Side-chain swaps in a nanobody against a BrnT family toxin

The target was a BrnT family toxin from Nostocales.

Target sequence: MLESVNGFDWDKGNSAKCWNRVSKEEIEYLFQQSGVLIAPDIKHSQDEDRYLAIGISSQQKYIFVAFTLRNKQDEILIRPISARYMRDTEVQKYGQNFPKT

Starting nanobody, numbered sequentially along the chain: QVQLVESGGGLVQAGGSLRLSCAASGFTFSIFNVYWYRQAPGKEREWVAAILALGGRTEYADSVKGRFTISRDNAKNTVYLQMNSLKPEDTAVYYCYVFYGDHYWGQGTQVTVSA

A model of the two together, with the target as the first chain:
């Protein structure tokens, strides 16, 4: 089955945990940016594949989102698990991973 | 392991068209943003186009808007760059790129546009 990523999977199990730290709108904004970096979350991928997303918010702050994928109705949804703003040291570390434009 | 392979480059006259392909393997293709970059001799590599995983949204550098179209086929793990109305200034090696914990570049495919 050909599947596209077409949205987000929010429910009571993940929304309060994420939205208390980074708003729903800022989390969703992150995945809409062409500059978002995706990495494997090897430490947390025992039961399901987990990923890390790193990018910049509409407020020019870096956001770190752990997420997984859900298959629903022949589409793939992004399911955020946790979200936070990045510390300055993390920003410096990951900023060196962007290619020159 | 992540691997990207470009193809479809060649020699074309100004005003002509080419379609580049980027075949991907070694990762879950559908969740990644994929990018085309290009590098002309003596110049720095520059971004050309992006296609996002979420909703298939596309973005383009101003220099190629209206002439180039990026698309993806998730079933084939392939991204395309349709290049129309080519100009000599488009002459470059074209690279596809993803970030997945590290930078992954293809080997590049040469596009040469003659006057």
């Amino acid at each position: 089955m050909l599947e596209s990523v077409n949205g987000f999977d929010w429910d009571k199990g993940n929304s309060a945990k994420c939205w208390n730290r980074v708003s729903k709108e800022e989390i969703e904004y992150l995945f809409q940016q062409s500059g978002v970096l995706i990495a494997p979350d090897i430490k947390h991928s025992q039961d399901e594949d987990r990923y890390l997303a790193i990018g910049i918010s509409s407020q020019q702050k870096y956001i770190f989102v752990a997420f997984t994928l859900r298959n629903k109705q022949d589409e793939i949804l992004i399911r955020p698990i946790s979200a936070r703003y990045m510390r300055d040291t993390e920003v410096q570390k990951y900023g060196q991973n962007f290619p020159k434009t | 392991q992540v691997q990207l392979v470009e193809s479809g480059g060649g020699l074309v006259q100004a005003g002509g068209s080419l379609r580049l392909s980027c075949a991907a393997s070694g990762f879950t293709f559908s969740i990644f943003n994929v990018y085309w970059y290009r590098q002309a001799p003596g110049k720095e590599r520059e971004w050309v186009a992006a296609i996002l995983a979420l909703g298939g949204r596309t973005e383009y550098a101003d220099s190629v808007k209206g002439r180039f179209t990026i698309s993806r086929d998730n079933a084939k793990n392939t991204v395309y760059l349709q290049m129309n109305s080519l100009k000599p200034e488009d002459t470059a090696v074209y690279y596809c790129y993803v970030f997945y914990g590290d930078h992954y570049w293809g080997q590049g495919t040469q596009v040469t546009v003659s006057a």

All structures and outcomes were computed rather than measured, with each effect judged by comparing the scores of predicted interfaces.

1. The first mutant was A53V+F99L. Binder A53 in CDR2 only grazed target V5, while F99 in CDR3 lay against target L37, I38 and N97. The calculation strongly disfavored the pair, so the starting design remained the parent. The mutant could not be placed reliably on the target, which left no new contacts to interpret and no way to divide the blame between the swaps.

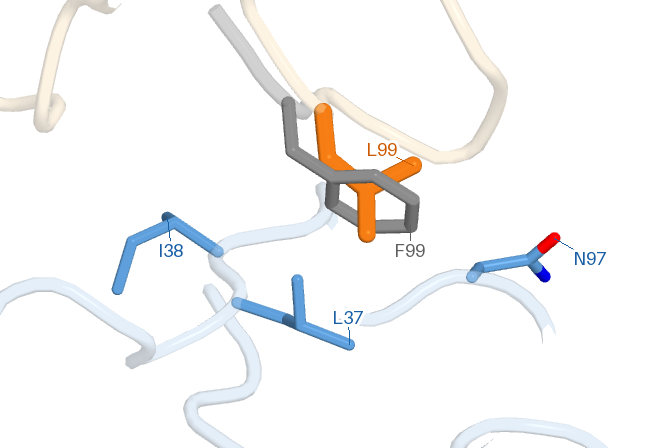
The F99L swap beside target L37, I38 and N97, with the old side chain in gray, the new one in orange and target residues in blue. Throughout, dashed lines are the polar contacts of just the one model drawn; a bond that most other predictions lack is treated as absent in the text.

2. L52H replaced a CDR2 leucine that rested on target Q32, Q33 and S34. This mutant was inferior by the score and was set aside. The histidine still touched target Q33 and S34 and formed a hydrogen bond to the latter, but it no longer reached Q32. The added bond apparently did not repay the loss of leucine's fit, even on this polar stretch.

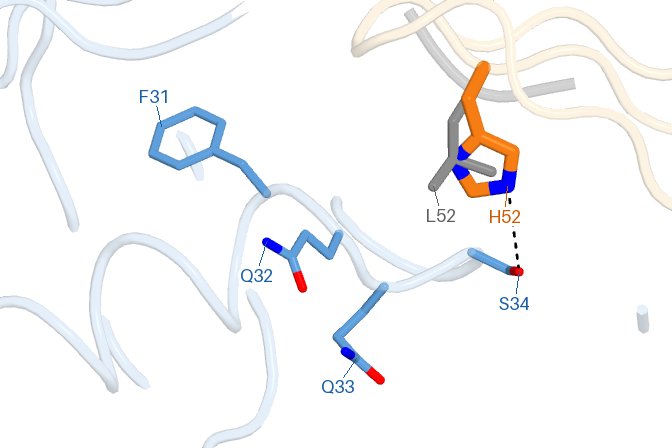
L52H shown with target F31, Q32, Q33 and S34.

3. In CDR3, H103G removed a side chain that leaned on target N97. The score was essentially unchanged, and the parent was retained. Glycine made no lasting contact, and binder Y100 lost its packing with target I38, A39 and Y51. Meanwhile, binder I31 reached target V5 and binder Y37 reached target P99. These gains and losses may have cancelled out.

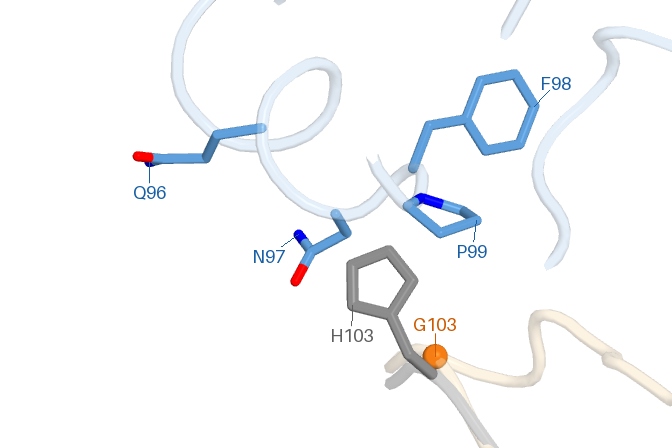
H103G next to target Q96, N97, F98 and P99.

4. N33F put an aromatic ring in CDR1, where the asparagine had lightly brushed target Q33, S34 and V36. By the score it was far inferior, and it was discarded. No dependable arrangement of the complex emerged. The ring may have been too bulky for the space, and it lacked the amide group with which asparagine can bond to a nearby backbone.

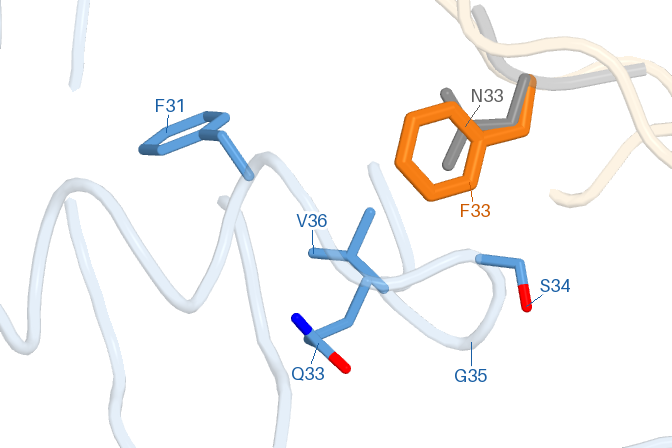
N33F laid onto the parent's pose, with target F31, Q33, S34, G35 and V36.

5. Y100R exchanged a CDR3 tyrosine that spread across target I38, A39, P40 and Y51 for arginine. The swap was heavily disfavored by the calculation, and the tyrosine stayed. The prediction did not settle on a trustworthy complex. A flexible, charged side chain was probably a poor substitute for a broad ring on this largely nonpolar patch.

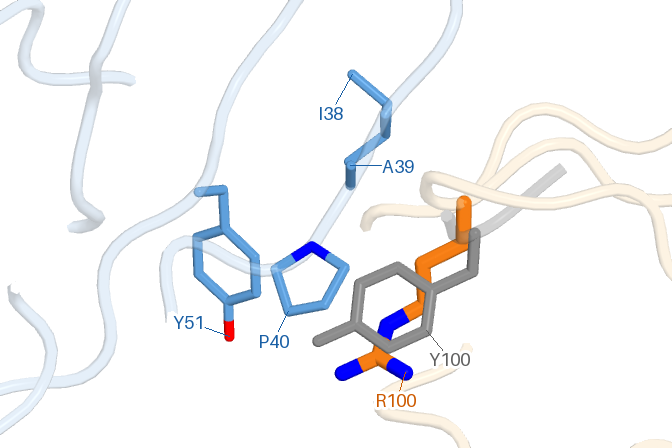
Y100R superimposed on the parent's pose beside target I38, A39, P40 and Y51.

6. L54F+Y97W enlarged two side chains. Binder L54 in CDR2 touched target V5, N6, F8 and F31, and Y97 in CDR3 sat against target P99. The mutant was superior by the score and became the parent. F54 kept target V5, N6 and F8, gave up F31, and added G7, Q32 and I78, while W97 remained on target P99. The larger rings plausibly covered more surface, although neither swap could be credited alone.

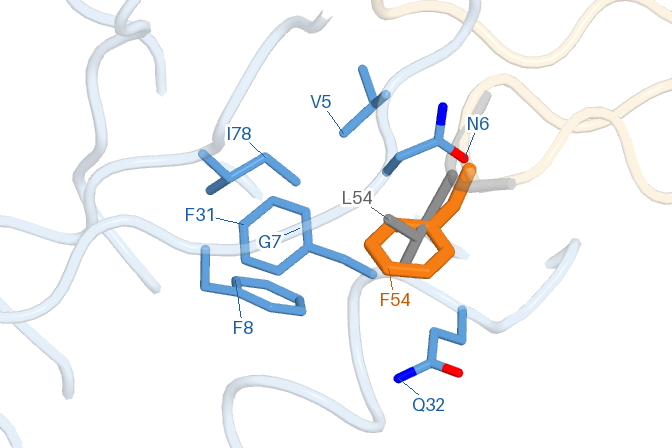
L54F among target V5, N6, G7, F8, F31, Q32 and I78.

7. S30I changed a CDR1 serine that scarcely reached target V5 and I76. The calculation favored it, and it was carried forward. Isoleucine packed against both residues, suggesting that a larger aliphatic group filled a hydrophobic space that serine had left open. Elsewhere, binder Y35 and W97 gained contact with target F98, and binder W105 with target P99. Binder Y35 left target P99, and binder H103 lost a hydrogen bond to target N97, so the effect may not have been purely local.

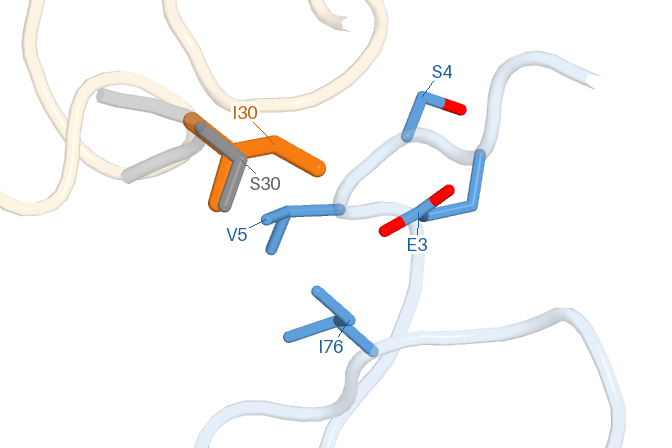
S30I with target E3, S4, V5 and I76.

8. L52R+G55S altered CDR2 twice. Binder L52 lay along target Q32, Q33 and S34, and the backbone of G55 hydrogen-bonded to the backbone of target V5 and to target N6. The combination proved inferior by the score and was dropped. R52 touched target Q33 and S34 and bonded to the backbone of target Q32, but binder R57 lost its own bond there. S55 merely skimmed target V5. Binder I30 gained target L2, and binder N33 bonded to the backbone of target S34. Losing the glycine's bonds may have outweighed these gains, though the swaps were not tested separately.

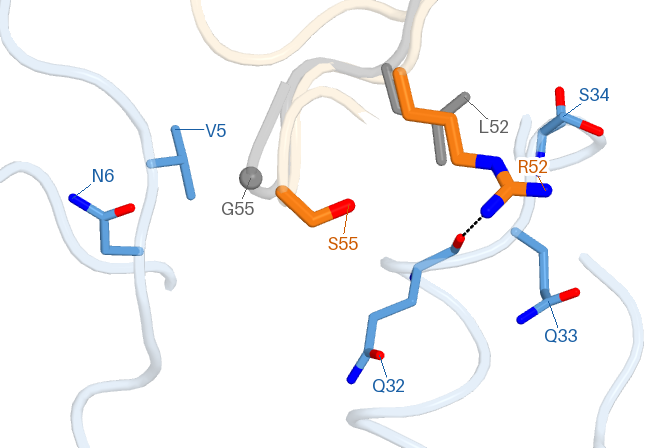
L52R+G55S alongside target V5, N6, Q32, Q33 and S34.

9. I31V trimmed a carbon from a CDR1 residue nestled against target Y51, F67 and L69. It was disfavored by the calculation, so isoleucine was kept. Valine held on to target Y51 and L69 but fell short of F67, and binder N33 lost its hydrogen bond to the backbone of target Q33. This hydrophobic cluster seemed to need the full reach of isoleucine.

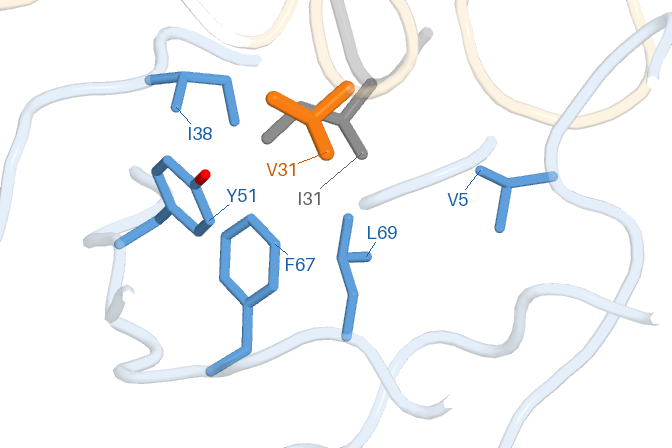
I31V near target V5, I38, Y51, F67 and L69.

10. N33S shortened the CDR1 asparagine, which in this parent hydrogen-bonded to the backbone of target Q33. The result was markedly inferior by the score and was not adopted. Serine made only glancing contact with target V36, while binder E59 gained packing on target S34. Since both a larger and a smaller replacement had fared badly, the position probably depended on asparagine's particular length and amide chemistry.

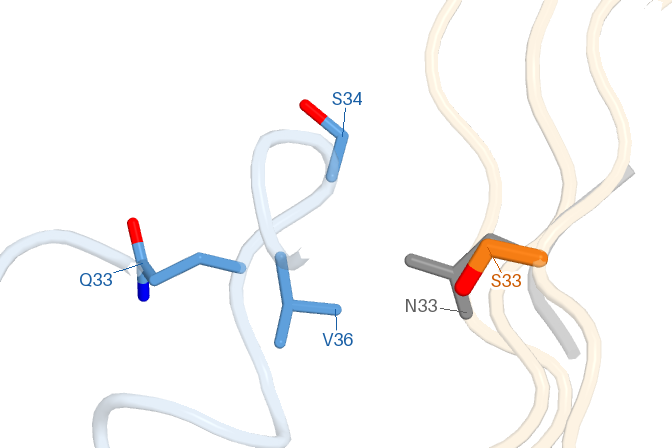
N33S beside target Q33, S34 and V36.

11. F99L was now tried alone, at a CDR3 position where the ring contacted target L37 and N97. The calculation disfavored it by a wide margin, leaving the parent in place. Leucine touched the same residues, but binder I30 lost target I76 and binder Y35 lost target F98. The local contacts did not explain so large a drop. Perhaps the flat ring helped to seat the rest of the interface.

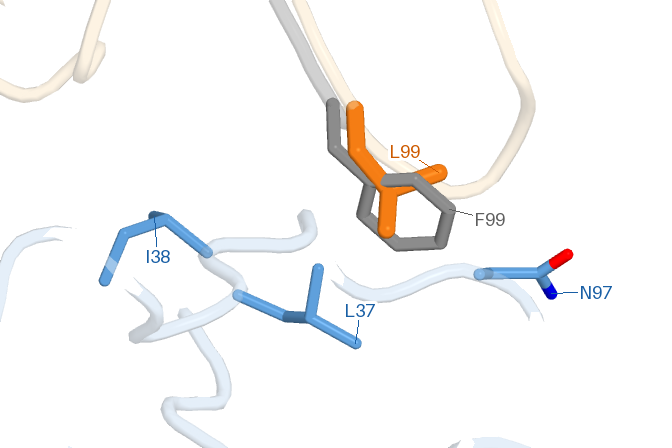
F99L with target L37, I38 and N97.

12. W97Y+Y100D combined two CDR3 swaps. Binder W97 covered target F98 and P99, and Y100 covered target I38, A39, P40 and Y51. This mutant was far inferior by the score, and neither swap was kept. Y97 hardly met target N97, and D100 retained only target P40. Binder F32 gained target Y51 and binder Y35 gained target P99, but binder N33, F99 and W105 lost their respective contacts with target Q33, N97 and P99. A charge in place of the ring at position 100 was a likely cost, as with arginine, although the smaller ring at 97 may also have contributed.

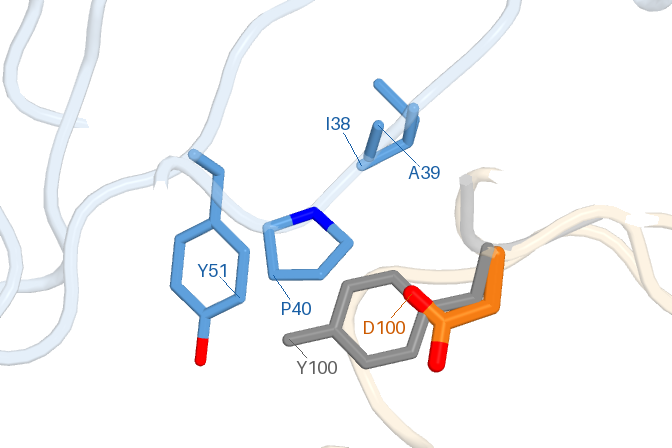
Y100D facing target I38, A39, P40 and Y51.

13. F32Y added a hydroxyl to a CDR1 ring that rested on target I38. The calculation disfavored the addition, and phenylalanine remained. Tyrosine still touched target I38, but binder Y100 lost target I38 and A39, and binder N33 lost its bond to the backbone of target Q33. The hydroxyl may have disturbed its neighbors on a patch shared by CDR1 and CDR3.

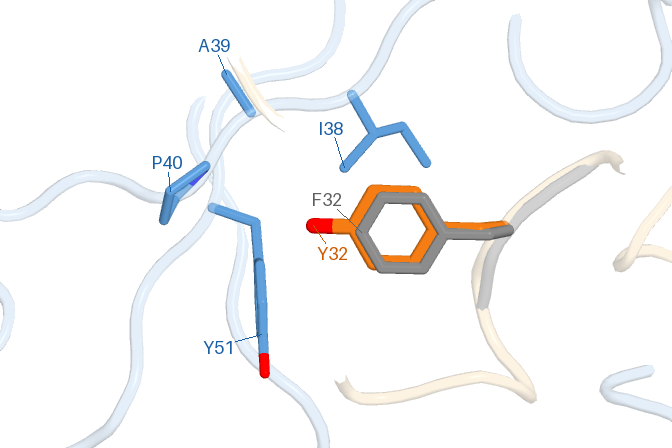
F32Y shown with target I38, A39, P40 and Y51.

14. Y35F took the hydroxyl off a CDR1 tyrosine that hydrogen-bonded to the backbone of target S34 and lay against target F98. Superior by the score, this mutant became the parent. Phenylalanine packed against target S34 and F98, and binder N33 gained a bond to the backbone of target S34. The hydroxyl was probably dispensable because asparagine could satisfy that backbone instead, sparing the cost of burying another polar group.

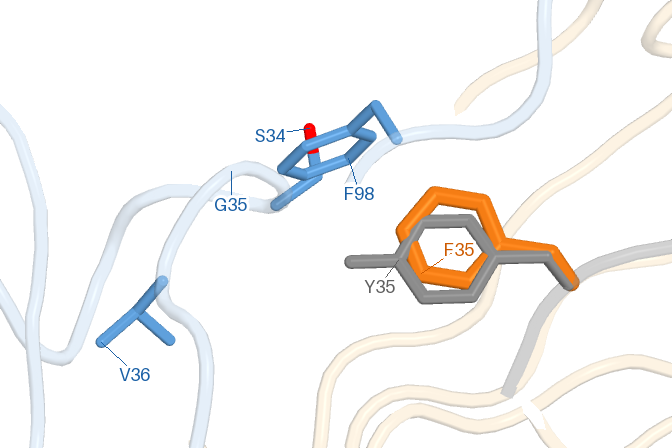
Y35F next to target S34, G35, V36 and F98.

15. F99V placed a short, branched side chain where the CDR3 phenylalanine met target L37 and N97. It was strongly disfavored by the calculation and went no further. Valine kept target L37 but touched target P99 in place of N97. Together with the leucine result, this suggested that hydrophobicity alone was insufficient and that the ring's size or shape mattered.

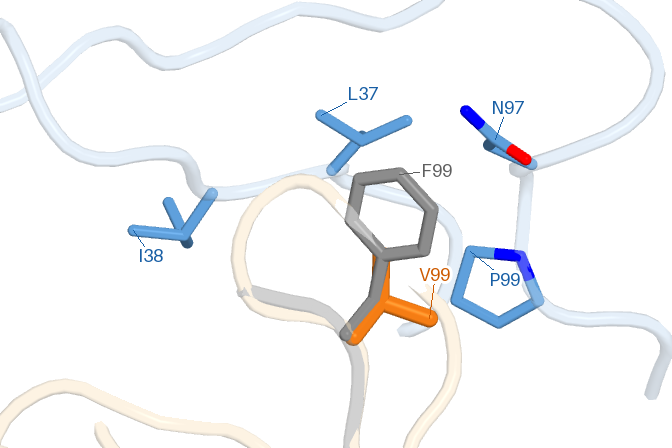
F99V among target L37, I38, N97 and P99.

16. R57T replaced a CDR2 arginine that hydrogen-bonded to the backbone of target Q32. Mutant and parent were about level by the score, so the parent stood. Threonine had no persistent contact with the target. The arginine's bond seemed to be worth little, as is common when a long, flexible side chain must be held still to form one.

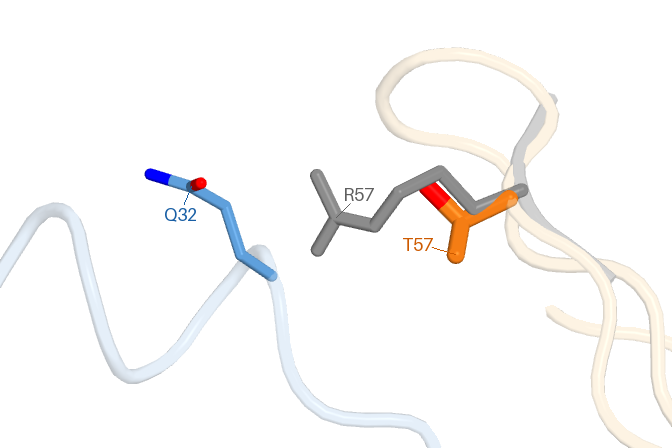
R57T beside target Q32.

17. G101K introduced lysine at a CDR3 glycine whose backbone hydrogen-bonded to that of target I38. The score marked it as greatly inferior, and glycine was retained. Lysine touched target P40 and I42, but the backbone bond disappeared. Binder N33 also lost its bonds to target Q33 and S34, and binder Y100 lost target I38. Binder I31 gained target V5, and framework N74 bonded to the backbone of target E3. Making room for a side chain probably pushed the loop out of its close backbone pairing.

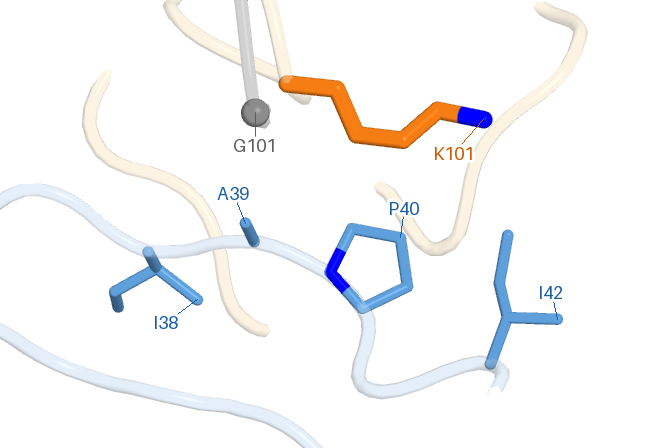
G101K with target I38, A39, P40 and I42.

The best design overall was mutant 14, which carried S30I+Y35F+L54F+Y97W. It was far superior to the starting nanobody by the score, and its interface was predicted with confidence.

Final sequence: QVQLVESGGGLVQAGGSLRLSCAASGFTFIIFNVFWYRQAPGKEREWVAAILAFGGRTEYADSVKGRFTISRDNAKNTVYLQMNSLKPEDTAVYYCWVFYGDHYWGQGTQVTVSA

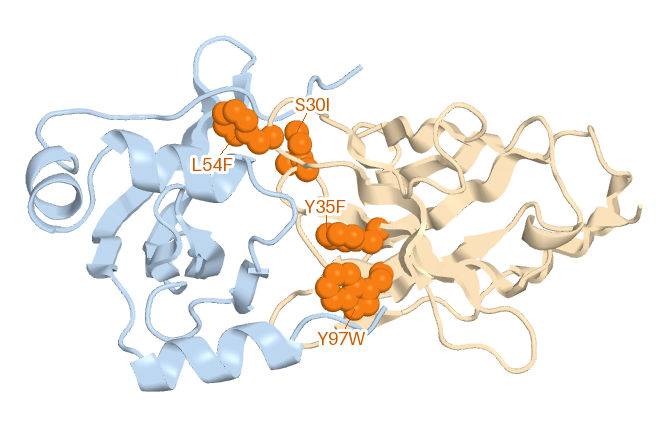
The whole final complex, with the target in pale blue, the binder in pale orange and the side chains that differ from the start as orange spheres.

Against this target, the predictions favored well-fitted hydrophobic side chains around a set of hydrogen bonds to the target's backbone. In CDR1, that meant isoleucine at binder position 30 for target V5 and I76, isoleucine at 31 for target Y51, F67 and L69, and phenylalanine over tyrosine at 32 and 35. In CDR3, it meant aromatic rings at 99, against target L37 and N97, and at 100, across target I38 to P40 and Y51. Binder F54 and W97 were favored as a pair, the former by target V5 to F8 and the latter on target F98 and P99. Leucine was the best residue tried at binder position 52.

For the backbone bonds, the predictions favored keeping binder N33 against target Q33 and S34, binder G101 against target I38 and, less certainly, binder G55 against target V5. Binder positions 57 and 103 tolerated the smaller residues tried. The changes to avoid for predicted binding were aliphatic residues at binder position 99, charge at 100, a shorter chain at 31, a bulky one at 101 and loss of the amide at 33.